# Tuning a minibinder against the methyltransferase RsmD

The target was 16S rRNA (guanine(966)-N(2))-methyltransferase RsmD, from the Terrabacteria group: MLAKGRVIAGKYRHRHLIALFDEKTRTTKDRVKEAIFSAVGDYINGKTVLDLFAGTGALGIEAISRGAAHGIFCENDSKTYDVLTGNLQMIEEPYNLYFEDYKSALAKIKPNSVSIVIIDPPYRYDIDEIINNVFKAKILTNSYTLVLETDKEYAGVINNAKIKKYKYGLTHVTIIRGEL

The starting design was a 73-residue minibinder: MTLAEFKELARALLRELLALGVAFLNRVDEESGGKDEEASDRAFAFVKRVIERFEAVAERIKRRLRRHEHHHQ

Co-folded model of the target and the binder:
């Protein structure tokens, strides 16, 4: 089902996206998107952002619009990936696309190159496993931020990191700011 | 034309339609200064209809090609 999405703020604010989503979650997604990028703040400026479960690109494109210098998008579903590529046509900043499973994409990303990882996986995924795989891939810069969007509260502990948790309806947002 | 060849061509065209759809939506909004929500919604409804019609046609052709290949095996 196609829907009309929109970039909320930044360089591309008010530009439209084509989305694939359940209509009943649309308002929550806009609130969550604003909360995420308010919490990330100015740290995003000039950074490389990885949207690990990109979907139609809403979060990664918002990151670029708000000042990220480079986007990396991973999406494994062919229809969703095609929507993602269409949405990216308006983006002038450099970006990389991985049409593959997230673990395979992680293996191909340059070491020590990503400052922000957005993790909004399908709910069947184990968030702790994903985070472990991100660290094992050695892709993070020394100063990093992880953004988690999940259906339940993140309960993990990460050394040398500050964790902030937010709840918006049934959606949990976790911002992890750390150093390796 | 084989099923595999048709799938590749149809996917390539769908990508172009999606890109054009996004561009068209944003051009309509630019022309109105973002102040004509009804025009924006009509433009989106048109883009959605075009994409959905293309997908329906493509799916019908895929079913025909799939039956043809299955019949010969």
């Amino acid at each position: 089902m196609l829907a009309k999405g929109r970039v909320i703020a930044g360089k591309y604010r008010h530009r439209h996206l084509i989305a694939l989503f359940d209509e009943k979650t649309r308002t929550t997604k806009d609130r969550v998107k604003e909360a995420i990028f308010s919490a990330v703040g100015d740290y995003i400026n000039g950074k490389t952002v990885l949207d690990l479960f990109a979907g139609t690109g809403a979060l990664g494109i918002e990151a670029i619009s708000r000042g990220a210098a480079h986007g990396i998008f991973c999406e494994n579903d062919s229809k969703t990936y095609d929507v993602l590529t269409g949405n990216l046509q308006m983006i002038e900043e450099p970006y990389n696309l991985y049409f593959e499973d997230y673990k395979s994409a992680l293996a191909k990303i340059k070491p020590n190159s990503v400052s922000i990882v957005i993790i909004d996986p399908p709910y069947r995924y184990d968030i702790d496993e994903i985070i472990n795989n991100v660290f094992k891939a050695k892709i993070l810069t020394n100063s990093y931020t992880l953004v988690l969007e999940t259906d339940k509260e993140y309960a993990g502990v990460i050394n040398n990191a500050k964790i902030k948790k937010y709840k918006y309806g049934l959606t949990h947002v976790t911002i992890i700011r750390g150093e390796l | 034309m084989t099923l595999a060849e048709f799938k590749e061509l149809a996917r390539a065209l769908l990508r172009e339609l999606l890109a054009l759809g996004v561009a068209f939506l944003n051009r309509v909004d630019e022309e109105s200064g973002g102040k004509d929500e009804e025009a924006s919604d009509r433009a989106f409804a048109f883009v959605k209809r075009v994409i959905e019609r293309f997908e329906a046609v493509a799916e019908r052709i895929k079913r025909r090609l799939r039956r043809h290949e299955h019949h010969h095996q």

The site combined target strands, at residues 2–4 and 14–18, with a helical stretch from S78 to M90. The binder's first helix ran from target D82 past I18 to H16 and R15, while its second covered target L2, A3 and K4 and reached K79.

All structures and binding outcomes here were predicted by computation, with nothing measured. Each step mutated the working design, meaning the best variant so far, and mutation names always refer to the binder.

## Step 1: N26R+V47R

With N26R+V47R, computed binding went down sharply. Binder N26 had rested against target R15 and H16 and hydrogen-bonded to the H16 backbone, while binder V47 only grazed target I18. The variant could not be placed reliably on the target. Either long, charged arginine may have been hard to accommodate.

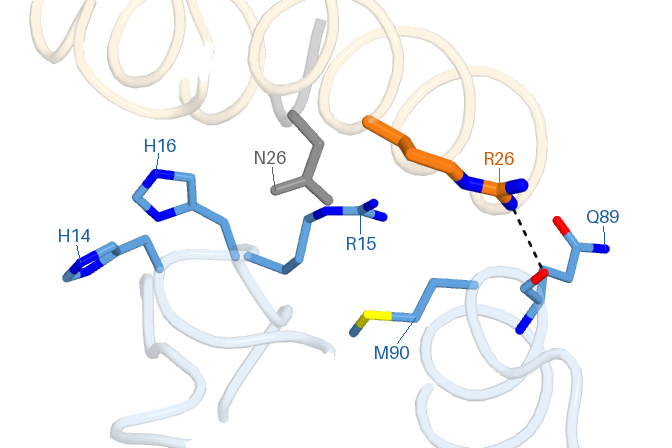
N26R near target H14, R15, H16, Q89 and M90, with the old side chain in gray, the new one in orange and target residues in blue. The close-ups each come from a single predicted structure, whose polar contacts are dashed; the text goes by what most predictions agree on, which may be fewer bonds.

## Step 2: A19S+L25T

A19S+L25T left computed binding about the same. Serine took over alanine's contact with target Q89, and threonine took over leucine's with target H16. Both partners are polar, which may explain why small hydroxyl side chains were tolerated. The pair was not kept.

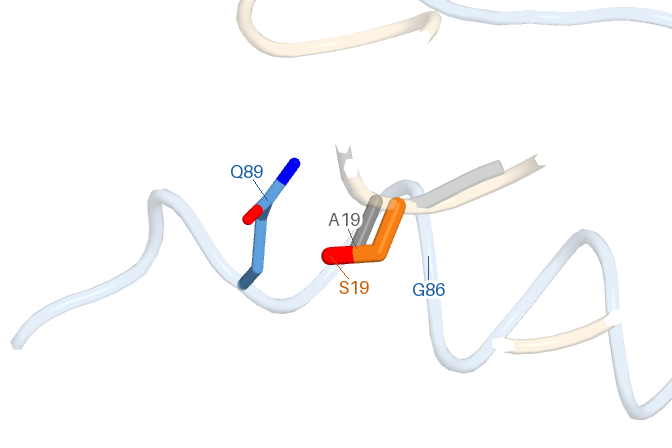
A19S beside target G86 and Q89.

## Step 3: N26D

Computed binding went down with N26D, and no dependable model of the complex emerged. Aspartate is close to asparagine in shape but lacks the amide NH2 that can donate a hydrogen bond. Losing that donor beside the target H16 backbone, or putting a charge there, was a plausible cause.

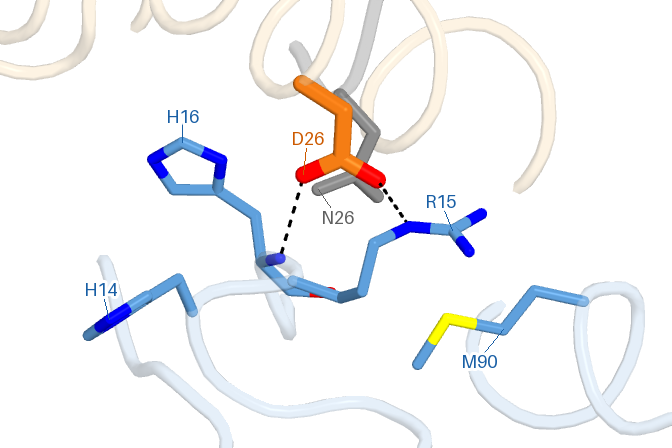
N26D with target H14, R15, H16 and M90.

## Step 4: L14H

L14H made no appreciable difference to computed binding and was set aside. Where leucine had only brushed target D82, histidine lay against it and formed a hydrogen bond. Binder R11 meanwhile stopped packing against the same aspartate, so gain and loss may have cancelled.

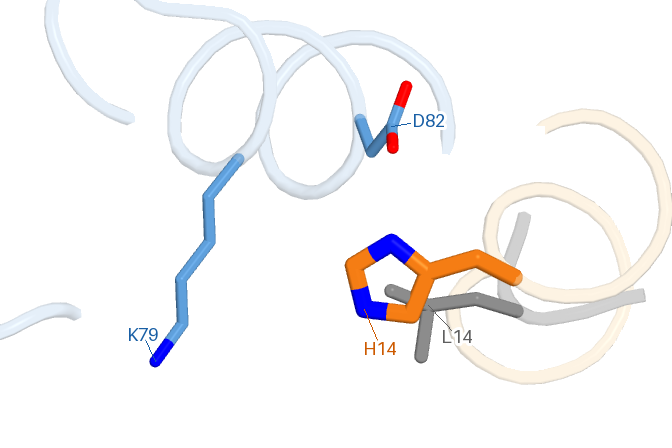
L14H near target K79 and D82.

## Step 5: F44W

Computed binding held steady with F44W. Phenylalanine had covered target L2, A3 and K4, and tryptophan kept those contacts while extending to target I18. The patch apparently had room for a larger ring without rewarding it, and phenylalanine stayed.

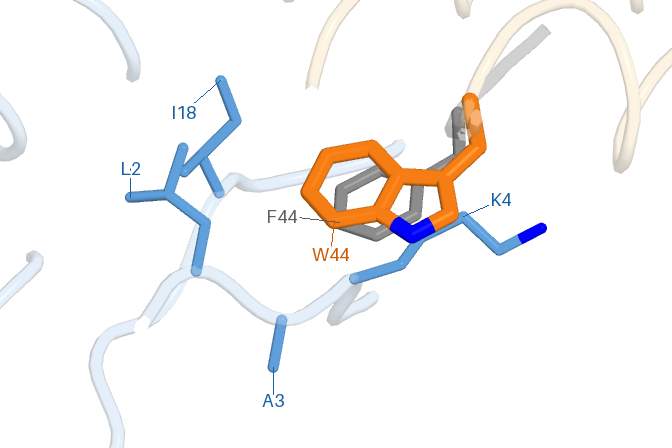
F44W with target L2, A3, K4 and I18.

## Step 6: F44Y

F44Y sent computed binding far down, leaving no trustworthy placement to inspect. Size alone was an unlikely explanation, since tryptophan had fitted. Tyrosine adds a hydroxyl at the ring's tip, which may have clashed or been buried without a partner in the packing around target L2, A3 and K4.

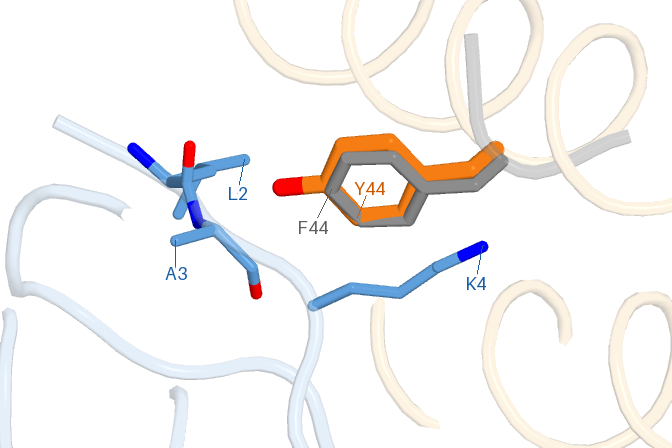
F44Y beside target L2, A3 and K4.

## Step 7: F44G

With F44G, computed binding dropped steeply, and the binder's position was again uncertain. Glycine removed the whole side chain that had covered target L2, A3 and K4, and it also tends to destabilize helices. Either effect could have contributed. The starting sequence remained the working design.

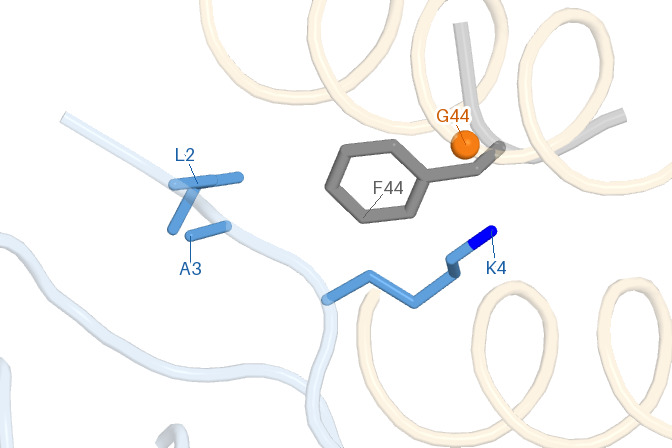
F44G beside target L2, A3 and K4.

## Step 8: R11H+D29Y

Computed binding went up with R11H+D29Y, which became the working design. Arginine had touched target F99 and formed a salt bridge with target D82. Histidine instead sat against target S78 and hydrogen-bonded to D82. At binder position 29, tyrosine gave up aspartate's hydrogen bond to target H16 but lay against both H14 and H16, a reasonable setting for an aromatic ring.

Binder L14 also settled against target D82, and binder E30 gained a salt bridge with target R15. Neither mutation was tested alone, so the credit belonged to the pair.

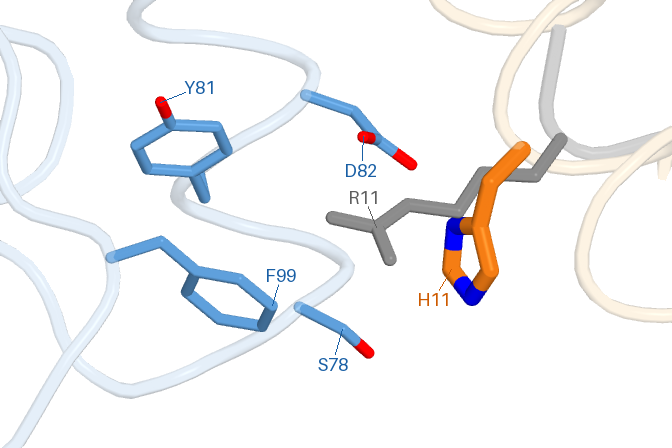
R11H among target S78, Y81, D82 and F99.

## Step 9: N26Q+Y29H

N26Q+Y29H brought computed binding down by a wide margin. Histidine preserved tyrosine's contacts with target H14 and H16, but glutamine kept only target R15, losing the bond to the H16 backbone. Binder E30's salt bridge and a contact between binder L25 and target K4 also disappeared. Glutamine's extra carbon may have misaligned the amide, though Y29H could have contributed too.

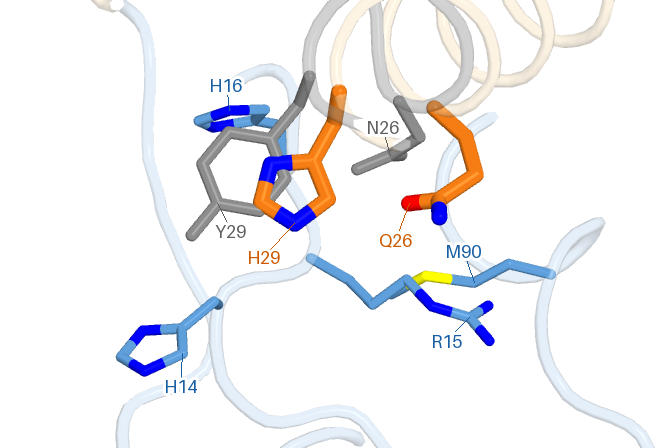
N26Q+Y29H with target H14, R15, H16 and M90.

## Step 10: R15N+D41Q

After R15N+D41Q, computed binding went down. Binder position 15 traded its salt bridge with target D82 for a hydrogen bond to target T85, and position 41 went from a salt bridge with target K4 to a glancing contact. Binder L25 and S40 also lost contacts with K4, as did binder H11 with target S78. Weaker charge pairing was a likely cause, but this step could not separate the two mutations.

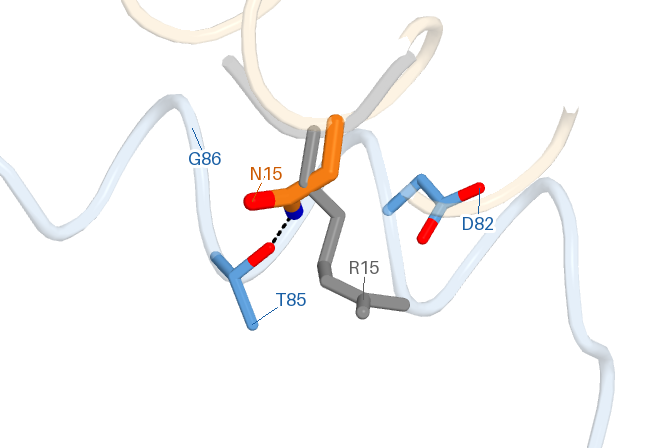
Binder R15N near target D82, T85 and G86.

## Step 11: V22Y+E30D

Computed binding fell a long way with V22Y+E30D. Valine had rested on target I18, whereas tyrosine also reached target G86, N87 and Q89, hydrogen-bonding to N87. Aspartate kept the salt bridge with target R15. Binder N26 and Y29 gained contacts with that arginine, but binder L14, A19 and L25 lost contacts elsewhere. The bulky ring may have gained its new neighbors by unseating the helix.

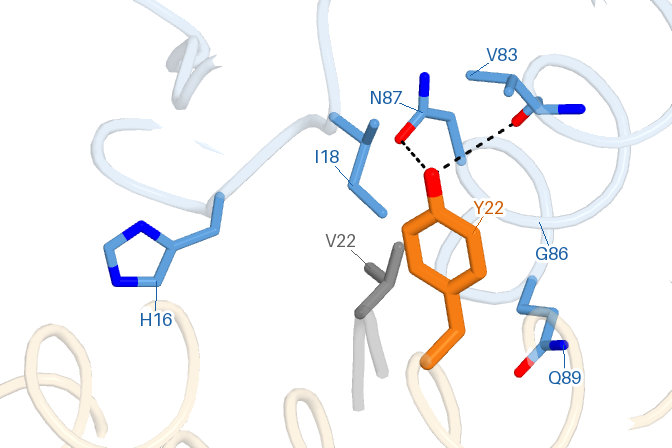
V22Y among target H16, I18, V83, G86, N87 and Q89.

## Step 12: V22A+S40N

V22A+S40N drove computed binding sharply down. Alanine touched target G86 in place of I18, and asparagine leaned on target H16 without serine's hydrogen bonds to K4 and H16. Binder L25 shifted from those two residues to I18, and binder L14 left target D82. Alanine may have been too small to replace valine, although the lost hydrogen bonds offered another explanation.

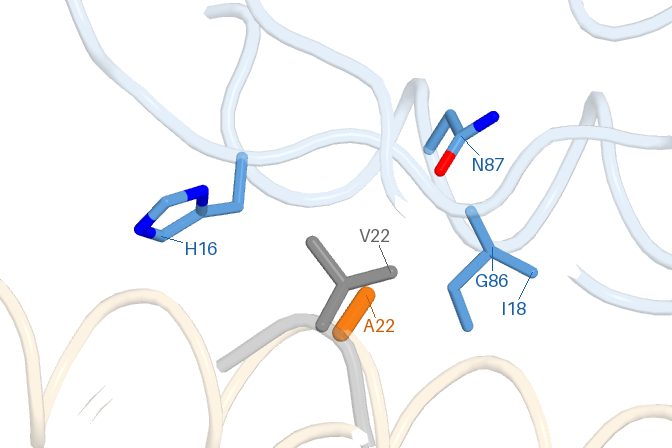
V22A with target H16, I18, G86 and N87.

## Step 13: F44I

F44I lowered computed binding. Isoleucine still met target A3 and K4 but no longer reached L2, and contacts from binder H11 to target S78 and binder L25 to target K4 were lost. Alongside the other substitutions here, this suggested that the patch favored a broad aromatic ring with a nonpolar tip.

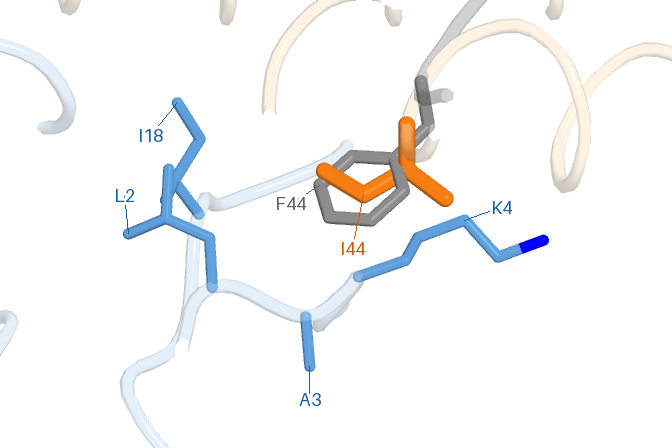
F44I with target L2, A3, K4 and I18.

## Step 14: E30D

On its own, E30D raised computed binding and joined the working design. The salt bridge with target R15 persisted, while binder H11 gained packing against target D82 and binder L25 lost it against target K4. The contacts did not clearly explain the gain, though a shorter acid has less flexibility to lose on pairing. The result pointed to V22Y as the liability in step 11.

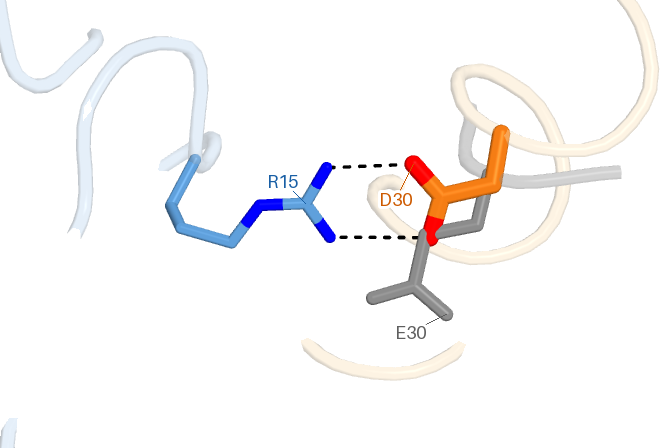
E30D beside target R15.

## Step 15: L13I+S40V

Computed binding went up with L13I+S40V, and both were carried forward. Valine replaced serine's hydrogen bond to target K4 with packing against target H16, whose ring may have suited a nonpolar neighbor. Binder position 13 made no persistent target contact before or after, but an indirect effect through the helix could not be excluded.

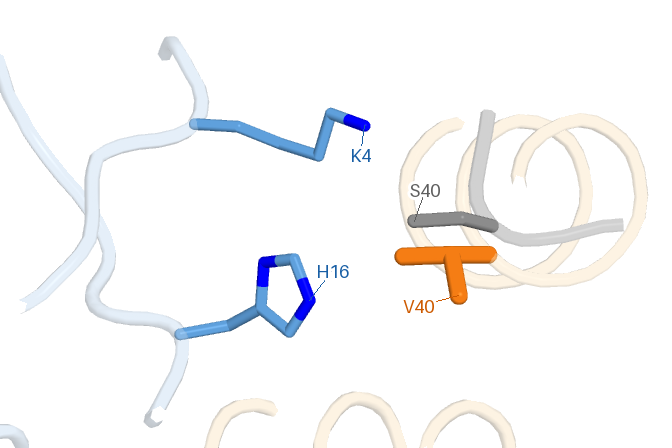
S40V near target K4 and H16.

## Step 16: D41Q

D41Q left computed binding essentially unchanged and was not adopted. The salt bridge with target K4 dwindled to a faint contact, so it appeared dispensable here. That made R15N the likelier cause of the decline in step 10, although the working design had changed since then.

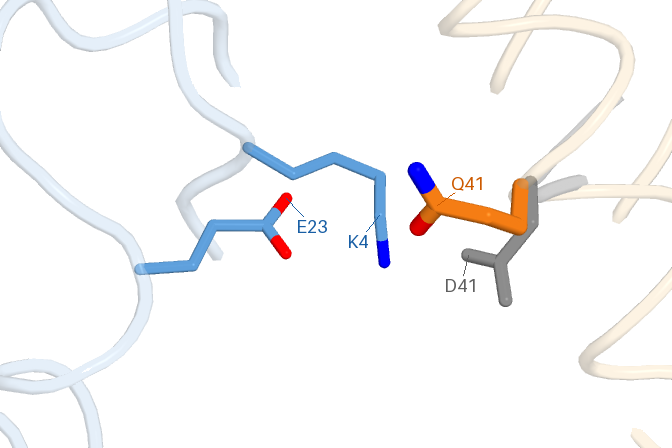
D41Q with target K4 and E23.

## Step 17: L18V

With L18V, computed binding went up, and the mutation was kept. Leucine had contacted target I18, D82 and V83, while valine held I18 and V83 and exchanged D82 for G86. Binder E16 gained a hydrogen bond to target Q89, and binder A19 and V22 reached target G86 and L17, respectively. The shorter side chain may have let the helix sit closer.

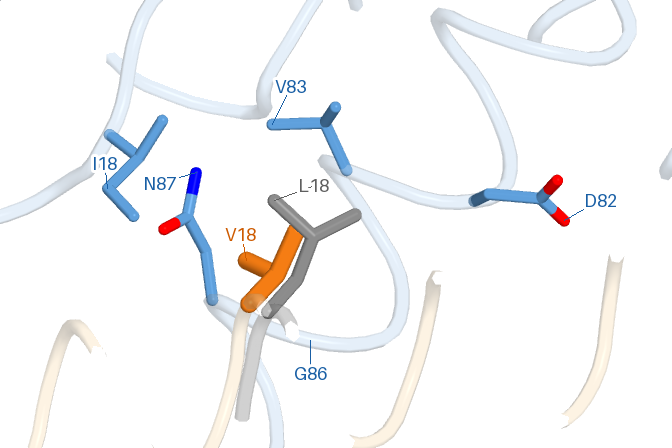
L18V among target I18, D82, V83, G86 and N87.

## The resulting design

The best variant carried R11H+L13I+L18V+D29Y+E30D+S40V: MTLAEFKELAHAILRELVALGVAFLNRVYDESGGKDEEAVDRAFAFVKRVIERFEAVAERIKRRLRRHEHHHQ

Its computed binding was far above that of the start, and its interface was predicted with confidence.

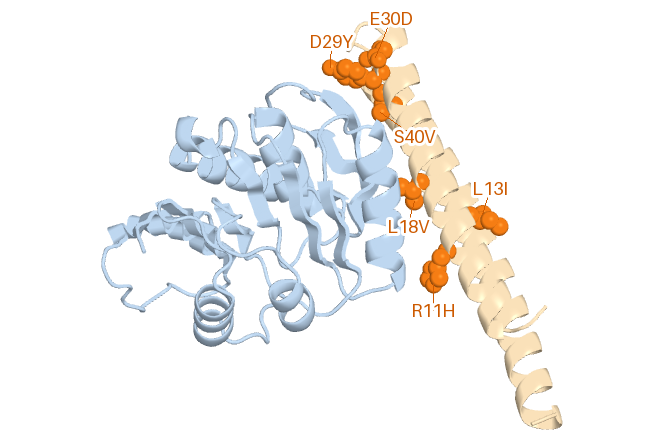
The final complex, with the target in pale blue, the binder in pale orange and side chains that differ from the start as orange spheres.

## What this target wants from a binder

At the center, the predictions favored compact hydrophobic side chains, with valines at binder positions 18 and 22 against target I18. Along the target strands, they favored binder N26, bonded to the H16 backbone, and phenylalanine or tryptophan at binder position 44, covering target L2, A3 and K4.

Around that core, the best model matched charges, setting binder R15 against target D82 and binder D30 against target R15, where aspartate outdid glutamate. Binder D41's salt bridge seemed optional. Binder H11 near target D82, and binder Y29 and V40 around target H16, belonged to favored variants, though each arrived as part of a pair.

The predictions argued against tyrosine, glycine or isoleucine at binder position 44 and aspartate at 26. On the less direct evidence of paired mutations, they also disfavored longer side chains at 26, giving up the arginine at 15, and either a bulky ring or a small alanine at 22.